The surface this minibinder covers is a helical stretch and its neighbouring loops on a 2Fe-2S ferredoxin-type domain-containing protein from an Acidobacteriota bacterium. It offers exposed aromatic rings and leucines, interspersed with polar and charged groups. All structures and binding effects described here are computed predictions, not measurements.

The target sequence is MQDELFQPYSRLIEIQIQDQSHQVPDNNILLRCFQYICLEDVSCGRFCWNQECKTCMIAYEVKSGEKKNALSCQTMVSDGMKITKISKELRWALRSILTEPAEKVF

The starting binder sequence is DFIRELAEEFKKLDKETLEEVYEENIERIEKLASSTSSEEDKRKYSRLKGRIVNLGQTVFNRRILKESLQ

Co-folded model of the target and the binder:
């Protein structure tokens, strides 16, 4: 028996996507945060949401300066994440918020 | 596109209706997955379920913010 269908979040936090700041809900995987920003386009993207593919790949920096490559469908968002590279599928899905051609694409 | 149309529908539904329509879609997909012996079909349904699960959660996230602003 399931008591709740959806998980709540506590607050909006800030992340950067290729040097642009965005407010996204905490307590969410990063790919869902991208979906929060661009609902329809991320929803229609060719993402598997279950780590079977690499179409949600990103590179990011945490506040300590450490750099990581990760699947955004398997990465919990944290305040201050700086997304420095995104996959081609994500570049297309987030195209409405990217004001300049991104050279930082896998 | 089914997912795009579903996203547009979910955005318009009140909270209670959203939960009902979400559950109906998930249950339908789960029944389709359990009723097939095709591995390819099972993978297709699994991906579709993942897309709808995350769509529902994201619409819910957006709804909470809008409700708190009222």

The binder has three helices. Helix 1 lies against target residues L39, E40 and C44, helix 2 meets target L5 and F6, and helix 3 runs from target W49 across Q35 and Y36 to Y9. Each trial is compared with the reference, the best design so far, which is initially the starting binder.

The first trial is T17E/G56A/F60Y. Binder T17 has no steady contact, G56 grazes target F6, and F60 packs against that same ring. The variant comes out level in the prediction, so the reference stays. Both A56 and Y60 pack on F6, while E17 stays clear of the target. There seems to be room here for an extra methyl and hydroxyl, but little reward.

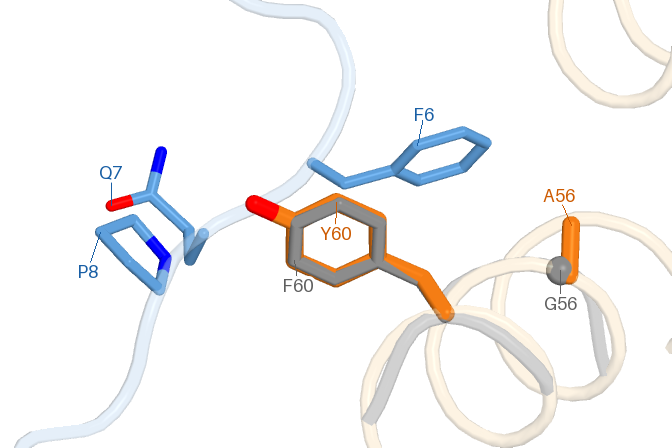
F60Y and G56A beside target F6, Q7 and P8, with old side chains in gray, new ones in orange and target residues in blue. Here and below, any dashes link polar atoms that lie close in one sampled model; a bond that most other predictions lack is treated as absent in the text.

Next comes R4M/E19Q/T58I. Binder R4 forms a salt bridge with target D41 and touches C44, E19 rests on target L5, and T58 hydrogen bonds to target Q35 while packing on Q35, Y36 and L39. This design is expected to be a much weaker binder and is dropped. M4 touches target E40 and C44 without a salt bridge, and Q19 keeps L5. I58 packs on target R32, Q35 and Y36, giving up L39. Isoleucine branches like threonine but has no hydroxyl, so the lost bond to Q35 is a plausible cause, though not an isolated one.

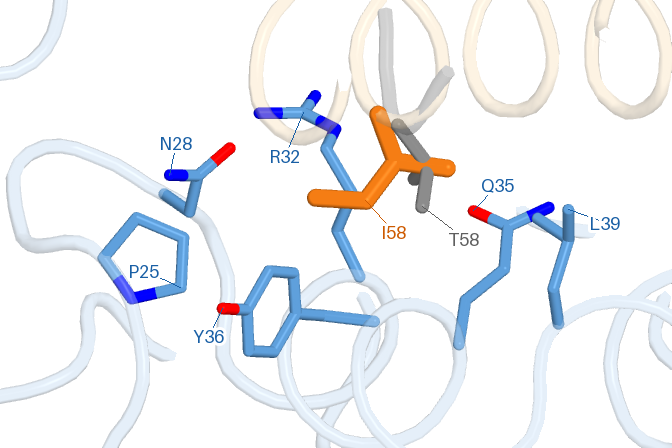
T58I among target R32, Q35, Y36 and L39.

In N54Y/T58N/V59W, the binder's N54 starts out hydrogen bonded to target R32 and packed on W49, T58 is bonded to target Q35, and V59 lies on target L39. The prediction puts the variant far behind. No reliable bound arrangement emerges, so new contacts cannot be read. Two large rings may overcrowd the interface, and asparagine may not reproduce threonine's geometry.

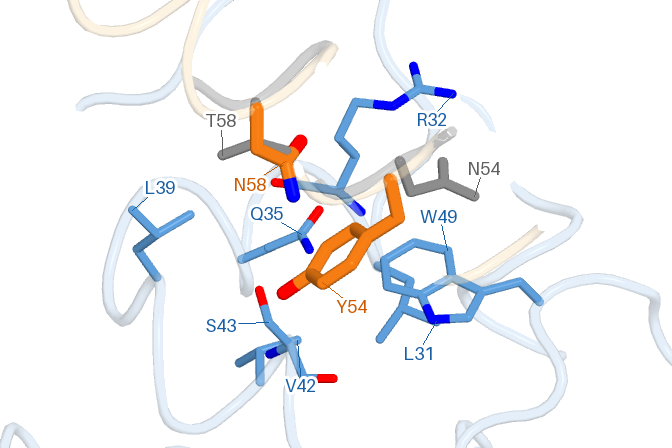
N54Y and T58N, overlaid on the reference pose, near target R32, Q35, L39 and W49.

A7V/E16P/S46R alters three lightly engaged binder residues: A7 brushes target E40, E16 has no lasting contact, and S46 skims target N50. It comes out ahead in the prediction and becomes the reference. V7 now packs on target L39 and E40, binder R46 forms a salt bridge with target E52, and P16 remains off the interface. Binder R51 also settles on target W49, while R4 loses its bridge to target D41 and L55 eases off target L39. Fuller packing and the new charge pair could both contribute.

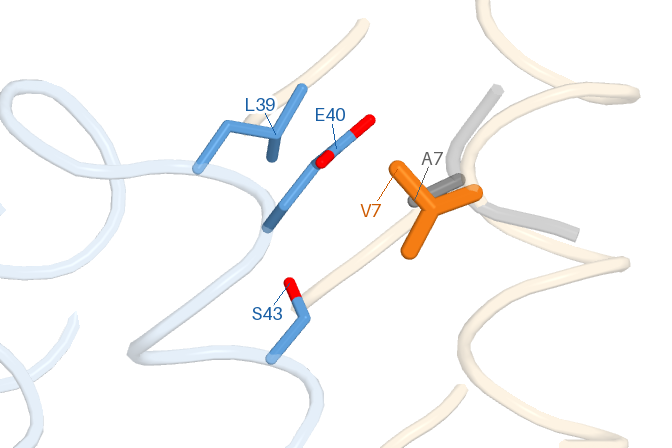
A7V next to target L39, E40 and S43.

R51Y/R62I replaces two binder arginines. R51 lies on target W49, and R62 hydrogen bonds to the backbone of target Y36 while packing on Y36 and L39. A weaker binder is expected, and neither change is kept. Y51 retains W49 and bonds to the target backbone at G45 and F47. I62 keeps the packing but cannot make the hydrogen bond, and binder L65 loses target L12. Those losses may outweigh what the tyrosine adds.

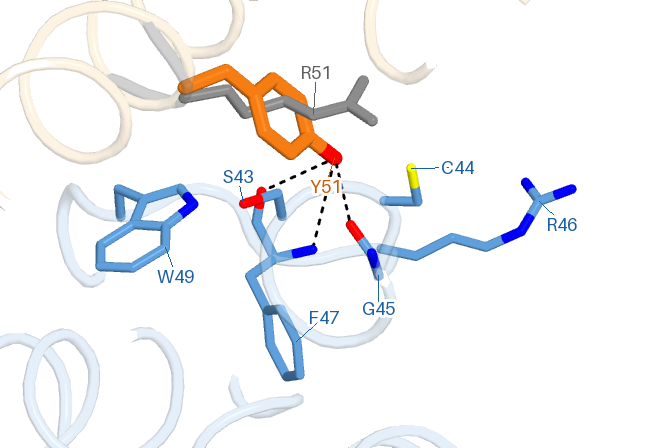
R51Y with target G45, F47 and W49.

With K11V/K15L/E23L, three charges leave the binder. K11 packs on target L39 and pairs with E40, K15 has no regular partner, and E23 touches target L5. The prediction is essentially unchanged, as is the reference. V11 scarcely reaches L39, L15 makes no steady contact, and L23 stays on L5. The salt bridge from K11 looks dispensable, perhaps because exposed ion pairs compete with water.

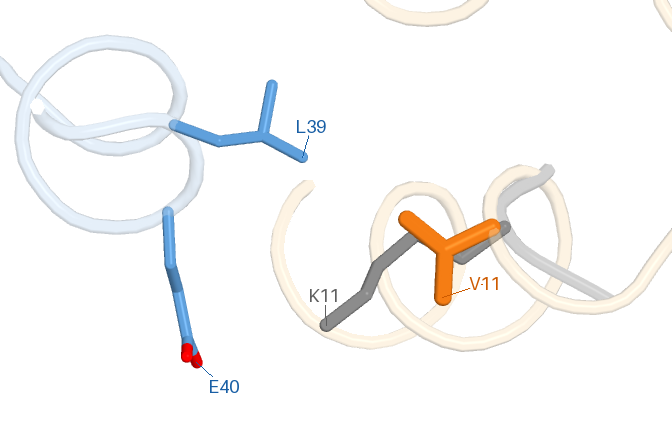
K11V beside target L39 and E40.

The next trial is E23P/N61Q/R62H. Binder E23 touches target L5, N61 hydrogen bonds to target N28 amid Y9, P25 and Y36, and R62 bonds to the target's Y36 backbone. The variant falls behind in the prediction and is set aside. P23 and H62 preserve their predecessors' contacts, but Q61 only grazes its neighbours and loses the bond to N28. One extra methylene may misplace the amide, although proline could also strain helix 2.

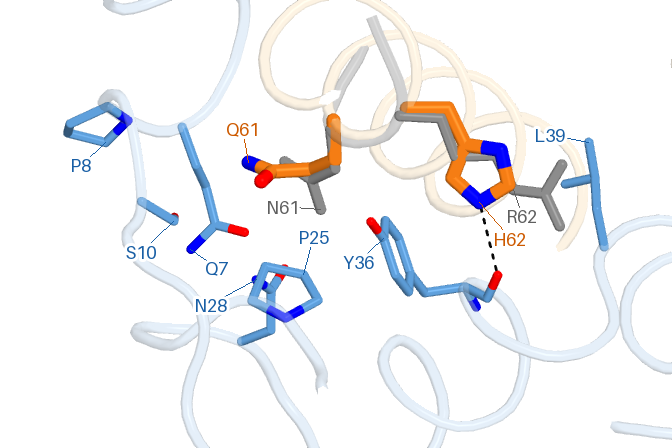
N61Q and R62H near target P25, N28, Y36 and L39.

R51K/N54H changes two binder residues that pack on target W49, with N54 also bonding to target R32. The design comes out neither ahead nor behind in the prediction and is not adopted. K51 trades W49 for a hydrogen bond to the target's G45 backbone. H54 keeps both of asparagine's contacts, suggesting that a compact polar ring can do the same job.

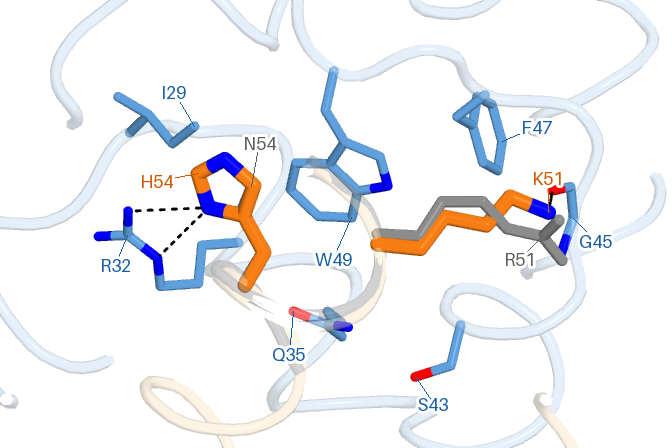
R51K and N54H with target R32, G45 and W49.

In L55Q/V59T/L65Y, binder L55 initially sits in light contact with target Q35, L39 and S43, V59 packs on target L39, and L65 on target L12. The result is expected to bind far more weakly and is discarded. Q55 packs on S43 and Y65 keeps L12, but T59 hardly touches L39, which also loses binder K11. Polar groups probably make poor cover for this leucine, though the bulkier tyrosine may share the blame.

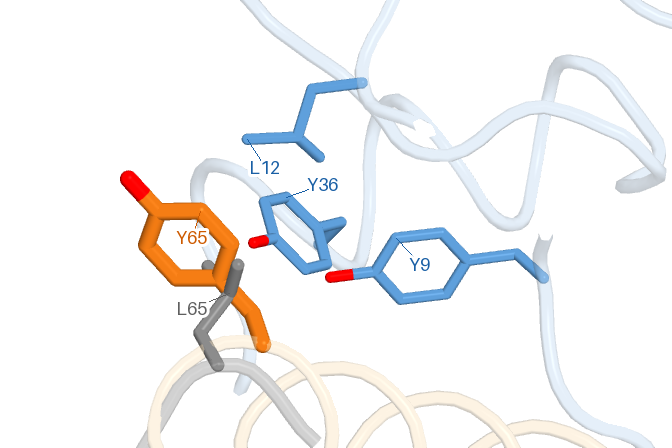
L65Y near target Y9, L12 and Y36.

I64K/L65V acts near the binder's C-terminus, where I64 packs on target Y9 and L65 on target L12. This pair is expected to make a stronger binder, and both changes enter the reference. K64 still lies on Y9, as lysine's hydrocarbon stem allows. V65 touches target Y9, L12 and Y36 together, while binder N61 gives up Y9 and Y36. The shorter valine may nest better among the three, but its effect is not separated from the lysine's.

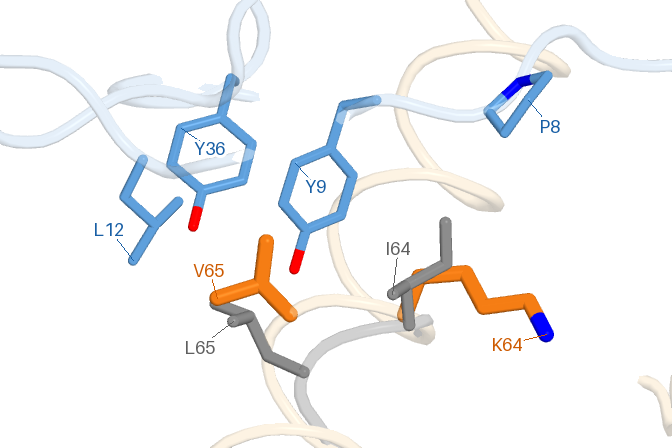
L65V and I64K against target Y9, L12 and Y36.

Now consider D1Q/R51E. Binder D1 brushes target C44, and R51 packs on target W49 and here bonds to the S43 backbone. The prediction shows no real difference, and the reference holds. Q1 remains peripheral, and E51 keeps W49 without the hydrogen bond. Since even charge reversal is tolerated, position 51 seems not to depend on a positive charge.

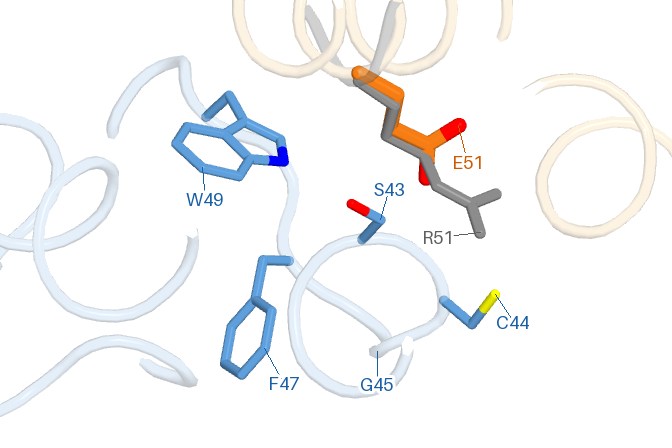
R51E beside target S43 and W49.

E23F/N54Y/T58L replaces binder E23, which rests on target L5, and N54 and T58, which bond to target R32 and Q35 respectively. It lands far behind in the prediction, with no dependable placement on the target. Leucine cannot bond to Q35, and tyrosine may be too long for a site that accepts histidine. Either could explain the result, and the phenylalanine is not ruled out.

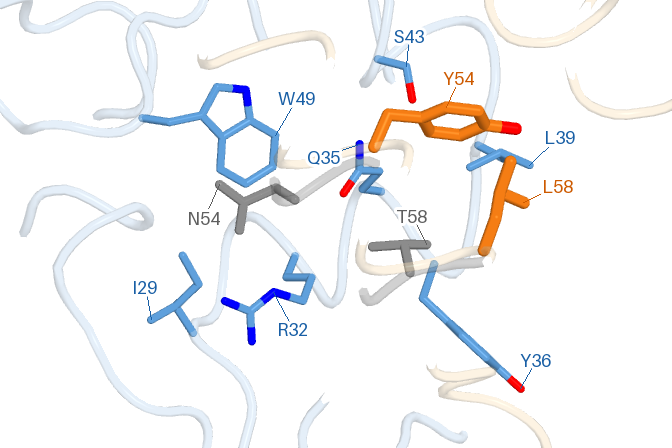
T58L and N54Y, overlaid on the reference pose, near target R32, Q35, Y36 and W49.

L55Y/T58W puts aromatic rings where binder L55 lightly meets target Q35, L39 and S43, and where T58 fits against target Q35, Y36 and L39. A far weaker binder is expected, and the reference is retained. The complex is too uncertain to assign contacts. Two large rings one turn apart probably hold helix 3 away from the target helix.

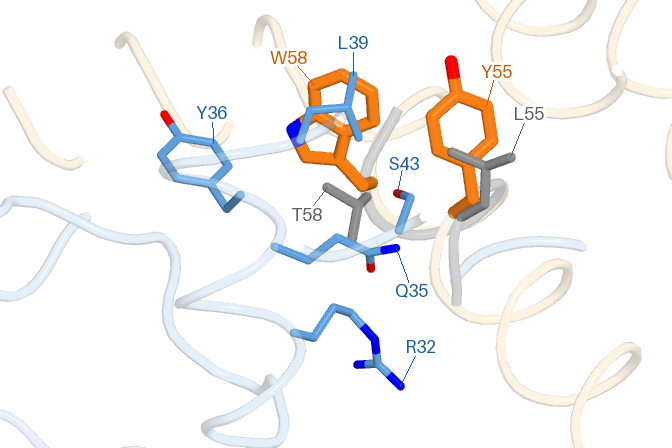
T58W and L55Y, overlaid on the reference pose, by target Q35, Y36, L39 and S43.

In K11V/R47I/F60Y, binder K11 begins on target L39 and E40, R47 on target C48, and F60 on target F6. Predicted binding stays about the same, so nothing is carried forward. I47 keeps C48, and Y60 keeps F6 while reaching target D3. V11 again loses the salt bridge to E40, but binder R4 forms one instead, which may compensate.

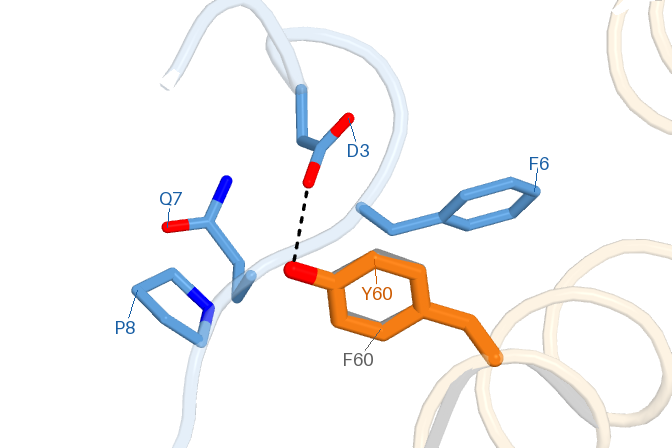
F60Y with target D3 and F6.

Y22N/L55D/F60V involves binder Y22, packed on target L5 and F6, along with L55 near target L39 and F60 on target F6. The prediction places it far behind the reference, which stands. N22 loses F6 and nearly loses L5, while V60 still touches F6. D55 hydrogen bonds to target Q35 and S43, but binder I3 and R4 come away from target C44. The new bonds probably cannot repay the loss of aromatic packing and the cost of a charge beside L39.

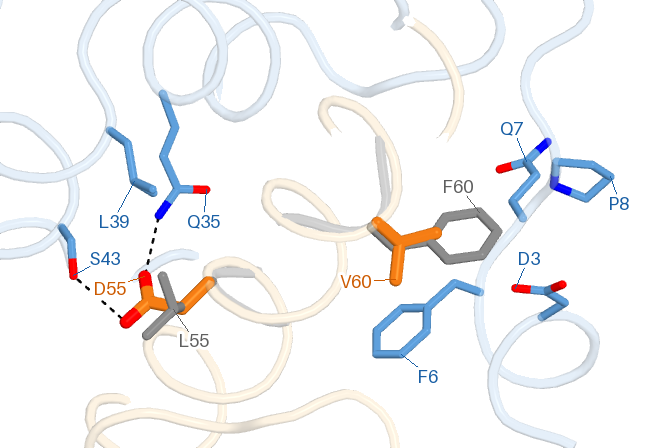
L55D and F60V near target F6, Q35, L39 and S43.

V65I/S68T adds one carbon each to binder V65, which touches target Y9, L12 and Y36, and S68, which hydrogen bonds to target Y9. The variant is expected to be a weaker binder and is not kept. I65 retains all three partners and bonds to Y9 through its backbone, but T68 has no steady contact, and binder R51 loses its bond to target S43. The missing serine bond or slight crowding may be responsible; the contacts do not settle which.

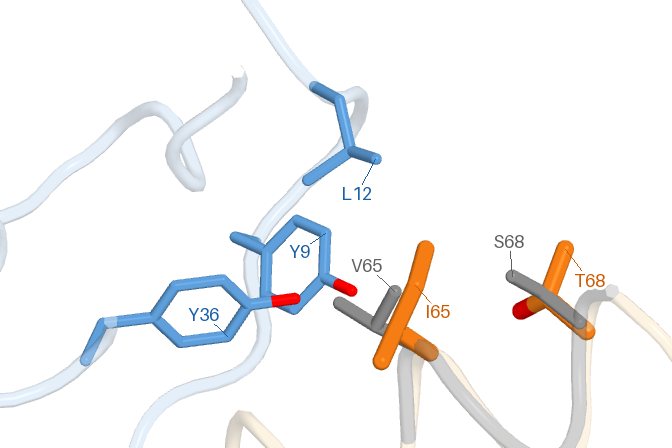
V65I and S68T beside target Y9, L12 and Y36.

The best design overall carries A7V/E16P/S46R/I64K/L65V. It comes out far ahead of the starting binder in the prediction, with a confidently modelled interface.

Its sequence is DFIRELVEEFKKLDKPTLEEVYEENIERIEKLASSTSSEEDKRKYRRLKGRIVNLGQTVFNRRKVKESLQ

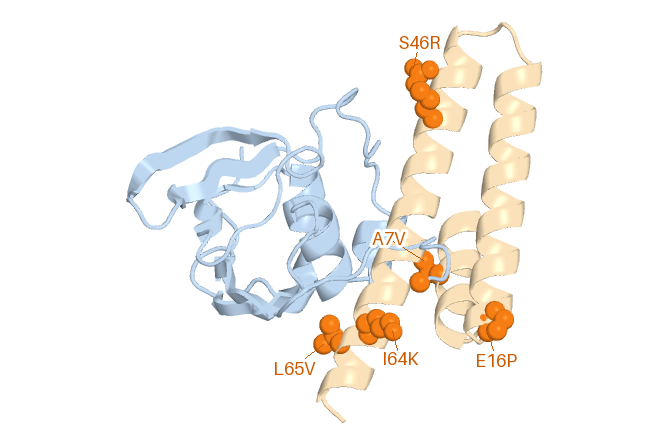
The final complex, with the target in pale blue, the binder in pale orange and side chains that differ from the start as orange spheres.

For this target, the predictions favor a closely fitting helix 3 with compact side chains at its centre, although grouped changes make each assignment an inference. Binder position 58 is best left as threonine, bonding to target Q35: every variant replacing it falls far behind in the prediction. The same is true of L55 and V59, the binder's nonpolar residues near target L39. Around them, the favored residues are asparagine or histidine at 54 for target R32, asparagine at 61 for target N28, and arginine at 62 for target Y36.

Toward the edges, the predictions favor binder V7 on target L39 and E40, binder R46 opposite target E52, and aromatic rings at binder positions 22 and 60 over target F6. At the binder's C-terminus, they favor K64 and S68 on target Y9, with V65 among target Y9, L12 and Y36. Binder positions 11, 47 and 51 appear more forgiving. The changes to avoid are large rings at binder positions 54, 55, 58 and 59, polar replacements beside target L39, and loss of the aromatic cover on target F6.